# Fitting a nanobody to a YodC family protein

The target is a YodC family protein from Pseudomonas, and the sequence used may represent a single domain. Its binding site combines strands, which present charged, polar and aromatic side chains, with a largely hydrophobic loop.

Target sequence: MRNILKGDVVRLKSGGPLMTVGNLKDQRAVLGFSASTFAFCQWFENEQLMERWFDSAALQPADHDTQETPRL

The binder is a 123-residue nanobody, numbered sequentially along the chain rather than by an antibody scheme.

Starting nanobody: QVQLQESGGGLVQAGGSLRLTCALSERIDDNFVLGWFRQPPGKEREFVASLRVLIGLTHYTDSVKGRFTISRDNAENTLYLQMNSLKTEDTAVYYCAAVKYSDDDSLDLKIYWGQGTQVTVSS

Modelled complex:
């Protein structure tokens, strides 16, 4: 249901800064890990560029917080 | 083609420690998932621990949590298993394993295995 794409603005579901998705990578299930999509996220912290891979399951789109009415 | 070679096995008293080493034939990068399995006497090979290099995530079978630690050294192309508080039921042949993802999803994933190293825990 959640589709995170290159160029999207996201944040961790637990909170934290907004991040831009710069790349995506899928990895199939293997060696005790389930299949997942990973996002390479970029953000600034005190004018320093931060970059890291995250499991996309831990991310939410930035527009998630701006939904004002029920959808249907 | 990834080649793997285990070392560090041996005989150890219960309560002791060993560190297993797995040398890989190439540099460990973000496309690897690495793991340790073991085959106890008369039993089938079973999962012990794994490491998803991309995000540094580890996973352990319940019987080794808190006693075993999987780690790697990218500069040395090496996977480790630190085994503490060893029990007689940890006696097994230990195998390292690797999977390397590629950009071409049409290729089957292949699990590369080492030859195994014997760990024997005596009481």
């Amino acid at each position: 249901m959640r589709n995170i794409l290159k160029g999207d603005v996201v944040r961790l579901k637990s909170g934290g800064p907004l991040m831009t998705v710069g790349n995506l990578k899928d990895q199939r299930a293997v060696l005790g890990f389930s299949a997942s999509t990973f996002a390479f996220c970029q953000w600034f912290e005190n004018e320093q560029l931060m970059e890291r891979w995250f499991d996309s399951a831990a991310l939410q789109p930035a527009d998630h917080d701006t939904q004002e009415t029920p959808r249907l | 083609q990834v080649q793997l070679q285990e070392s560090g096995g041996g005989l150890v008293q219960a309560g002791g420690s060993l560190r297993l080493t797995c040398a890989l034939s190439e540099r460990i990068d973000d496309n690897f998932v690495l793991g340790w399995f073991r085959q106890p006497p008369g039993k089938e090979r079973e999962f012990v621990a794994s490491l998803r290099v991309l995000i540094g995530l580890t996973h352990y079978t319940d019987s080794v949590k808190g006693r075993f630690t999987i780690s790697r050294d990218n500069a040395e192309n090496t996977l480790y298993l630190q085994m503490n508080s060893l029990k007689t039921e940890d006696t097994a042949v230990y195998y390292c394993a690797a999977v390397k993802y590629s950009d071409d999803d049409s290729l089957d994933l292949k699990i590369y295995w080492g030859q195994g190293t014997q760990v024997t825990v005596s009481s």

The target's strands contribute K25, D26, Q27, F38 and R52 through D55, while the loop supplies R28 and V30 through S34. All mutations are in the binder, and each design is compared with the current lead, initially the starting nanobody. Every structure and every effect on binding described here is computed, not measured.

## 1. D30S

D30S is predicted to be neutral, so the lead is unchanged. The CDR1 aspartate only grazes target Q27 and W53, and serine is similarly peripheral beside target K25 and Q27. Little is given up or gained.

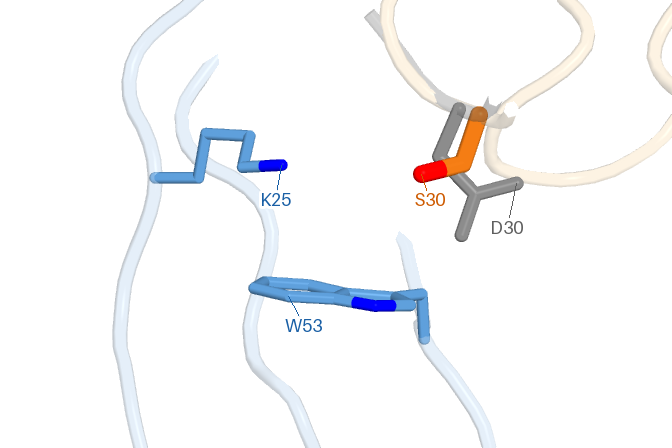
D30S near target K25 and W53, with the old side chain gray, the new one orange and target residues blue. Throughout, dashed lines are the polar contacts of just the one model drawn; the text follows the consensus of the predictions, so the two can differ.

## 2. L109W

With L109W, computed binding goes down, and leucine stays. This CDR3 leucine rests against target R28, whereas tryptophan lies against target V30. Binder I111 also loses contact with target L31, suggesting that the bulky indole disturbs the local fit.

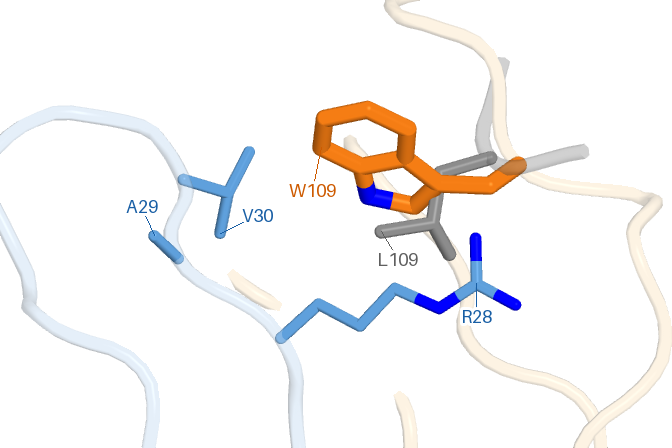
L109W beside target R28, A29 and V30.

## 3. S50Y/L54Y/Y101F

S50Y/L54Y/Y101F gives a large predicted loss and is dropped. In the lead's CDR2, S50 hydrogen-bonds to the backbone of target L31, and L54 nestles among target K25, F38 and W53. In CDR3, Y101 hydrogen-bonds to the backbone of target R28. The variant has no reliable binding geometry, so crowding by the new tyrosines is only a possibility.

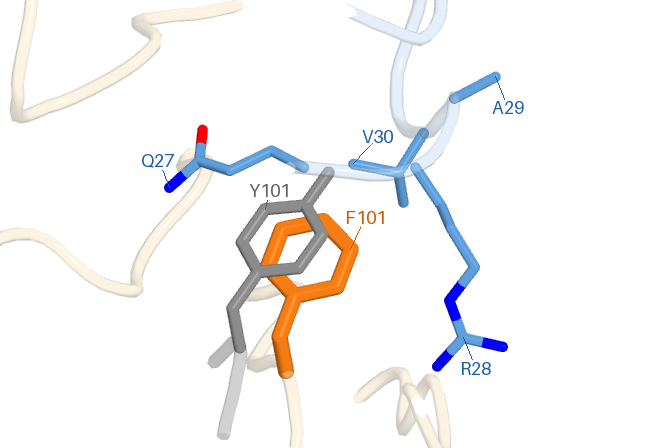
Y101F, with the variant laid onto the earlier design's pose, near target Q27, R28, A29 and V30.

## 4. L54I

L54I brings a predicted gain and becomes the current lead. Isoleucine meets the same target residues as leucine: K25, F38 and W53. Elsewhere, binder D30 gains hydrogen bonds to target Q27 and W53, and the backbone of binder D105 bonds to target R28, although binder I111 leaves target L31. Branching nearer the backbone may seat CDR2 better without changing its hydrophobic character.

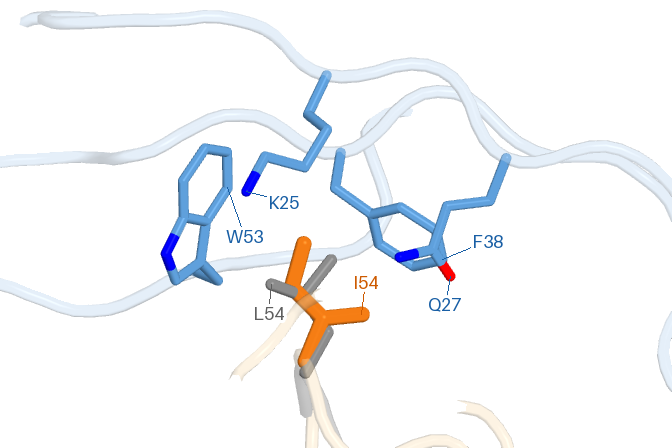
L54I among target K25, Q27, F38 and W53.

## 5. I54M/D105W/L109K

I54M/D105W/L109K is strongly disfavored by the calculation, and the lead stands. Methionine keeps isoleucine's partners and adds target Q27. Tryptophan removes a like-charge pairing with target D26, but position 105 loses its backbone hydrogen bond to target R28, as does binder L107. The new lysine places a positive charge beside that same arginine. Repulsion is a plausible contributor, though it is not isolated.

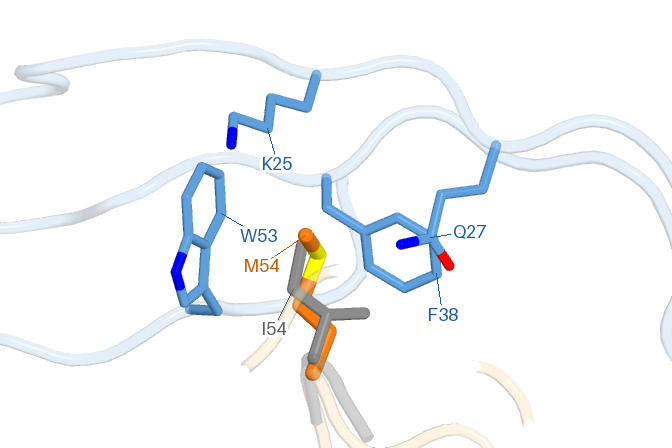
I54M among target K25, Q27, F38 and W53.

## 6. D108E

D108E leaves predicted binding about the same and is not retained. Either acidic side chain at this CDR3 position merely brushes target R28. The extra methylene yields no salt bridge.

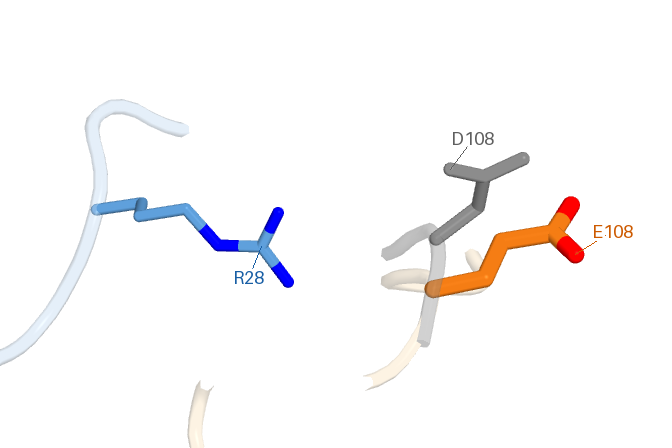
D108E near target R28.

## 7. R52L/I54P/Y101F

For R52L/I54P/Y101F, computed binding falls sharply, leaving the lead in place. The lead's CDR2 arginine lies against target F33 and F38 while hydrogen-bonding to target Q27 and the backbone of R28 and S34. Leucine cannot supply those bonds, proline may distort CDR2, and phenylalanine lacks tyrosine's hydroxyl. No dependable pose emerges to distinguish these explanations.

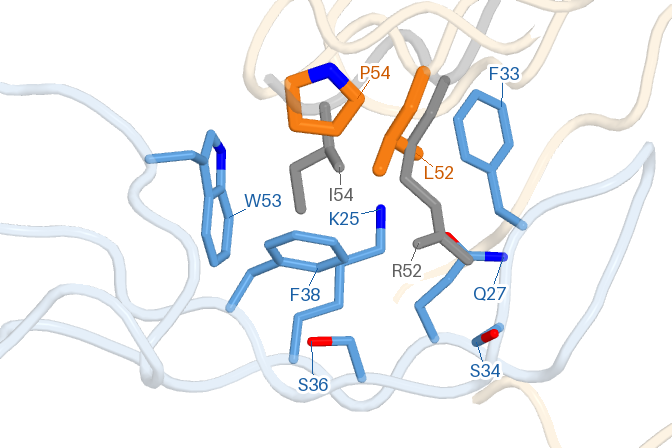
R52L and I54P near target K25, Q27, F33, S34, F38 and W53.

## 8. L109A

L109A is predicted to be deleterious and is set aside. Alanine scarcely reaches target R28, and binder D105 loses its backbone hydrogen bond to that residue. Position 109 apparently needs enough length to rest against the arginine.

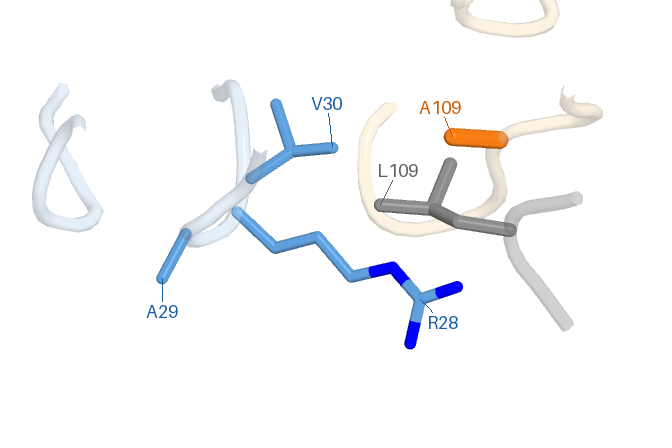
L109A beside target R28, A29 and V30.

## 9. R52M/H59Y

R52M/H59Y makes predicted binding much weaker, so neither mutation is kept. Methionine preserves contact with target F33 and F38 but forfeits the arginine's hydrogen bonds, and binder I55 separates from target F54. Tyrosine at CDR2 position 59 covers target G32 and F33, as histidine does. The missing polar contacts are the likelier cause, though both mutations may contribute.

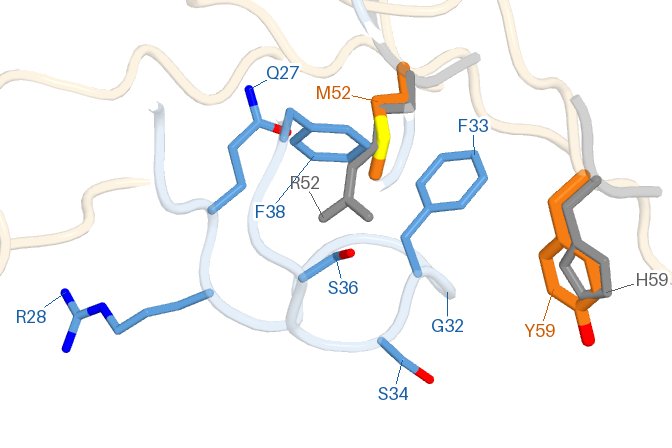
R52M and H59Y near target Q27, R28, G32, F33, S34 and F38.

## 10. I54M/Y101F

I54M/Y101F produces a predicted loss, and the lead holds. Methionine keeps isoleucine's neighbors. Phenylalanine still covers target Q27, R28 and V30, but without the hydroxyl's bond to the R28 backbone. Binder D30 loses its hydrogen bonds to target Q27 and W53, while binder L109 and I111 pick up contacts with the hydrophobic loop. This pair alone cannot show which mutation is costly.

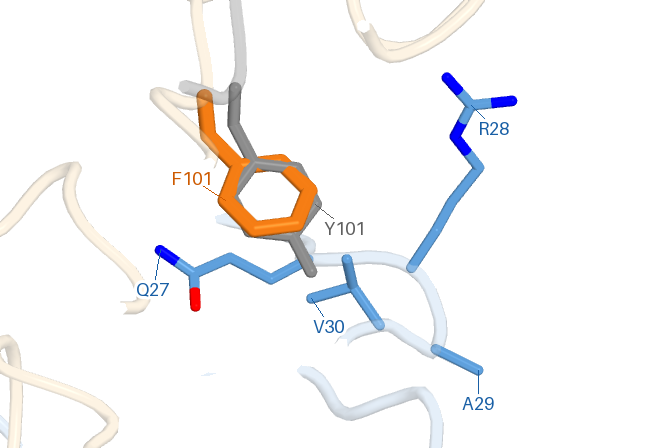
Y101F against target Q27, R28, A29 and V30.

## 11. L57K/Y101F

L57K/Y101F is favored by the calculation and becomes the current lead. Lysine at CDR2 position 57 lies on target F33 as leucine did, presumably through its aliphatic stem. F101 again keeps the ring contacts without the hydrogen bond, and binder D30 loses its bond to target W53. These contacts do not explain the gain. They do show that the hydroxyl is dispensable here, which casts suspicion on I54M in design 10.

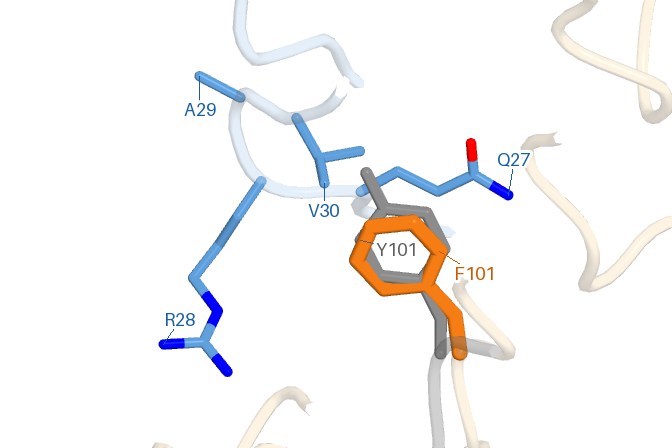
Y101F beside target Q27, R28, A29 and V30.

## 12. D30S/R52L/L107K

Computed binding goes down with D30S/R52L/L107K, which is not carried forward. Position 30 remains marginal, and CDR3 position 107 gains a backbone hydrogen bond to target R28. Leucine 52 still touches target F33 and F38 but loses the bonds to target Q27 and S34. As in design 9, hydrophobic contact seems an incomplete substitute for arginine.

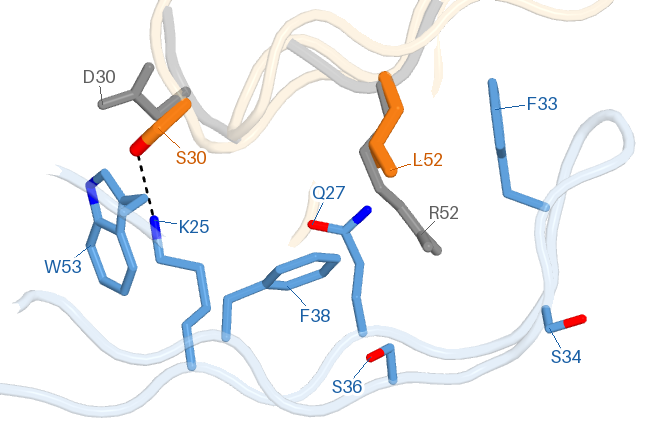
R52L and D30S near target K25, Q27, F33, S34, F38 and W53.

## 13. D30S/K57L/L109Y

D30S/K57L/L109Y is predicted to be beneficial and takes over as the current lead. Serine 30 now hydrogen-bonds to target K25, bonds through its backbone to target Q27, and rests on target W53. The restored leucine 57 stays on target F33, and tyrosine 109 keeps the contact with target R28 that tryptophan gave up. Binder R52 regains its bond to the target R28 backbone, and binder L107 meets target D26. Since D30S was neutral alone in the starting nanobody, any benefit from it probably depends on context.

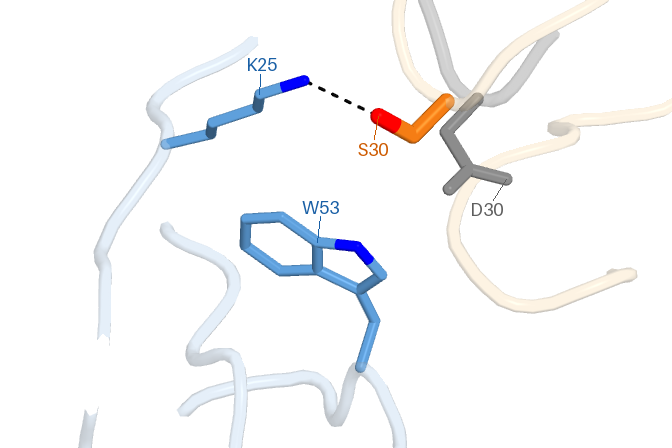
D30S beside target K25 and W53.

## 14. R52N

R52N weakens predicted binding, so arginine remains. Asparagine keeps the bond to target Q27 and contact with target F33, but misses target F38 and the backbone of R28 and S34. Binder S50 and L57 also lose target F33, and binder S30 loses its bond to target Q27. Polarity without reach appears insufficient.

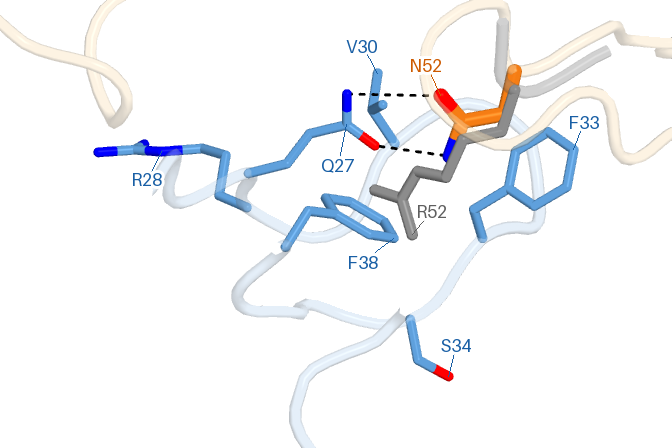
R52N among target Q27, R28, V30, F33, S34 and F38.

## 15. L57F/F101Y

L57F/F101Y is disfavored by the calculation, and the lead is unchanged. Phenylalanine 57 makes only glancing contact with target F33, where leucine sat closely. Tyrosine 101 restores the hydrogen bond to the target R28 backbone, yet the pair still fares worse. Poorer packing at 57 may be responsible, but the mutations are not separated.

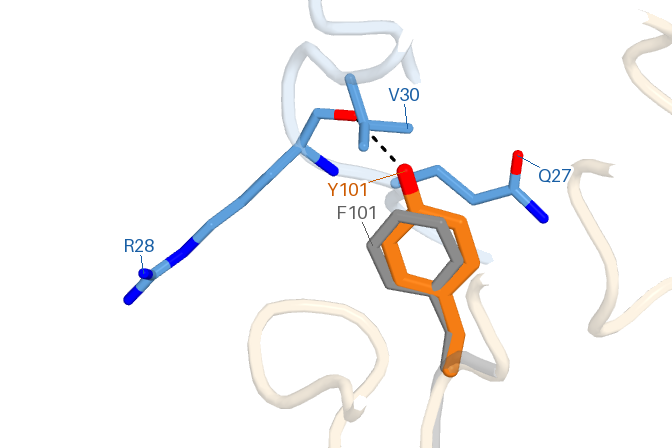
F101Y against target Q27, R28 and V30.

## 16. R52I

R52I causes a large predicted loss and is discarded. The variant has no trustworthy pose from which to read contacts. A short, branched hydrocarbon offers neither arginine's reach nor its hydrogen-bond donors, which probably accounts for the result.

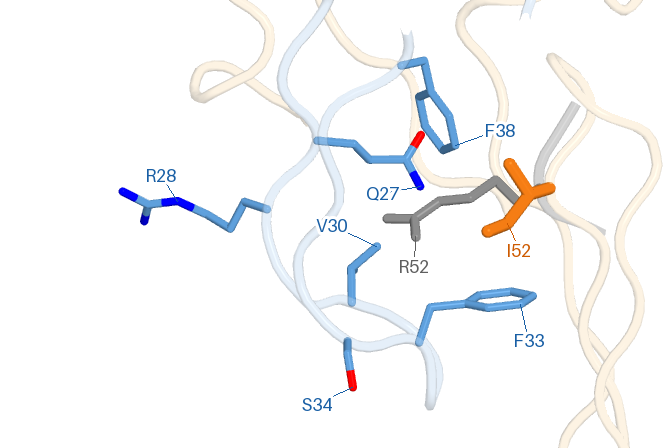
R52I near target Q27, R28, V30, F33, S34 and F38.

## 17. L51F/R52D

With L51F/R52D, predicted binding is far weaker, and the lead stays. CDR2 position 51 hardly engages target F33 with either side chain. Aspartate 52 forms a salt bridge with target K25 but loses the arginine's hydrogen bonds and its contact with target F38. Binder S30 loses its bonds to target K25 and Q27, and binder I54 leaves target F38. The salt bridge and other new contacts, including framework F47 on target L31 and G32, apparently cannot compensate.

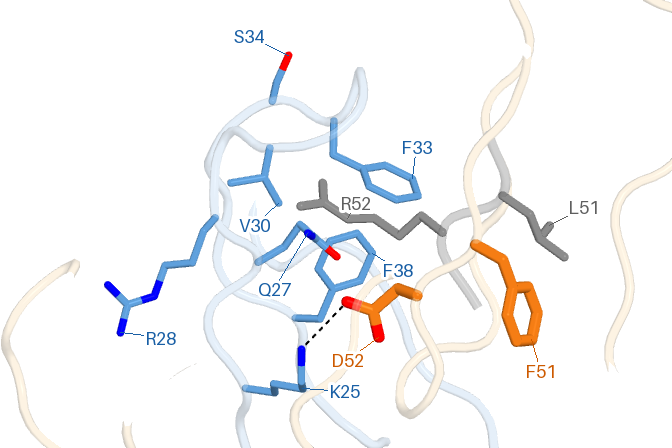
R52D and L51F near target K25, Q27, R28, F33, S34 and F38.

## The resulting complex

Design 13 is the best overall, differing from the start by D30S/L54I/Y101F/L109Y. Its predicted binding is much stronger than the starting nanobody's, and its interface is modelled with confidence.

Final nanobody: QVQLQESGGGLVQAGGSLRLTCALSERIDSNFVLGWFRQPPGKEREFVASLRVIIGLTHYTDSVKGRFTISRDNAENTLYLQMNSLKTEDTAVYYCAAVKFSDDDSLDYKIYWGQGTQVTVSS

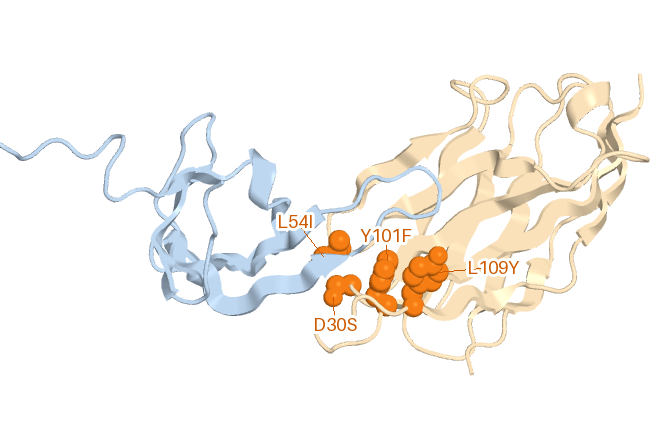
The whole final complex, with the target pale blue, the binder pale orange and side chains that differ from the start as orange spheres.

## What the predictions favor

The predictions favor arginine at binder position 52, long enough to lie against target F33 and F38 while bonding to target Q27 and the loop backbone. Every design that replaces it loses predicted binding, whether the substitute is hydrophobic, polar or acidic.

Branched aliphatic side chains suit the target's aromatic patch around F38 and W53. Binder I55 sits there throughout the leads, and isoleucine at 54 is the only mutation to give a predicted gain alone. At the patch's edge, binder S30 and N31 supply hydrogen bonds to target K25.

The target's V30, L31 and F33 are covered by binder V33, F37, S50, L57, H59 and V99, with S50 also bonding to the loop backbone. Position 57 accommodates leucine or lysine. Around target R28, the predictions favor an aromatic ring at binder 101, with no need for a hydroxyl, and leucine or tyrosine at 109.

Alanine and tryptophan at 109 are best avoided. Lysine at 109, phenylalanine at 57, tyrosine at 50, and methionine, proline or tyrosine at 54 are also suspect, although they appear only in disfavored combinations.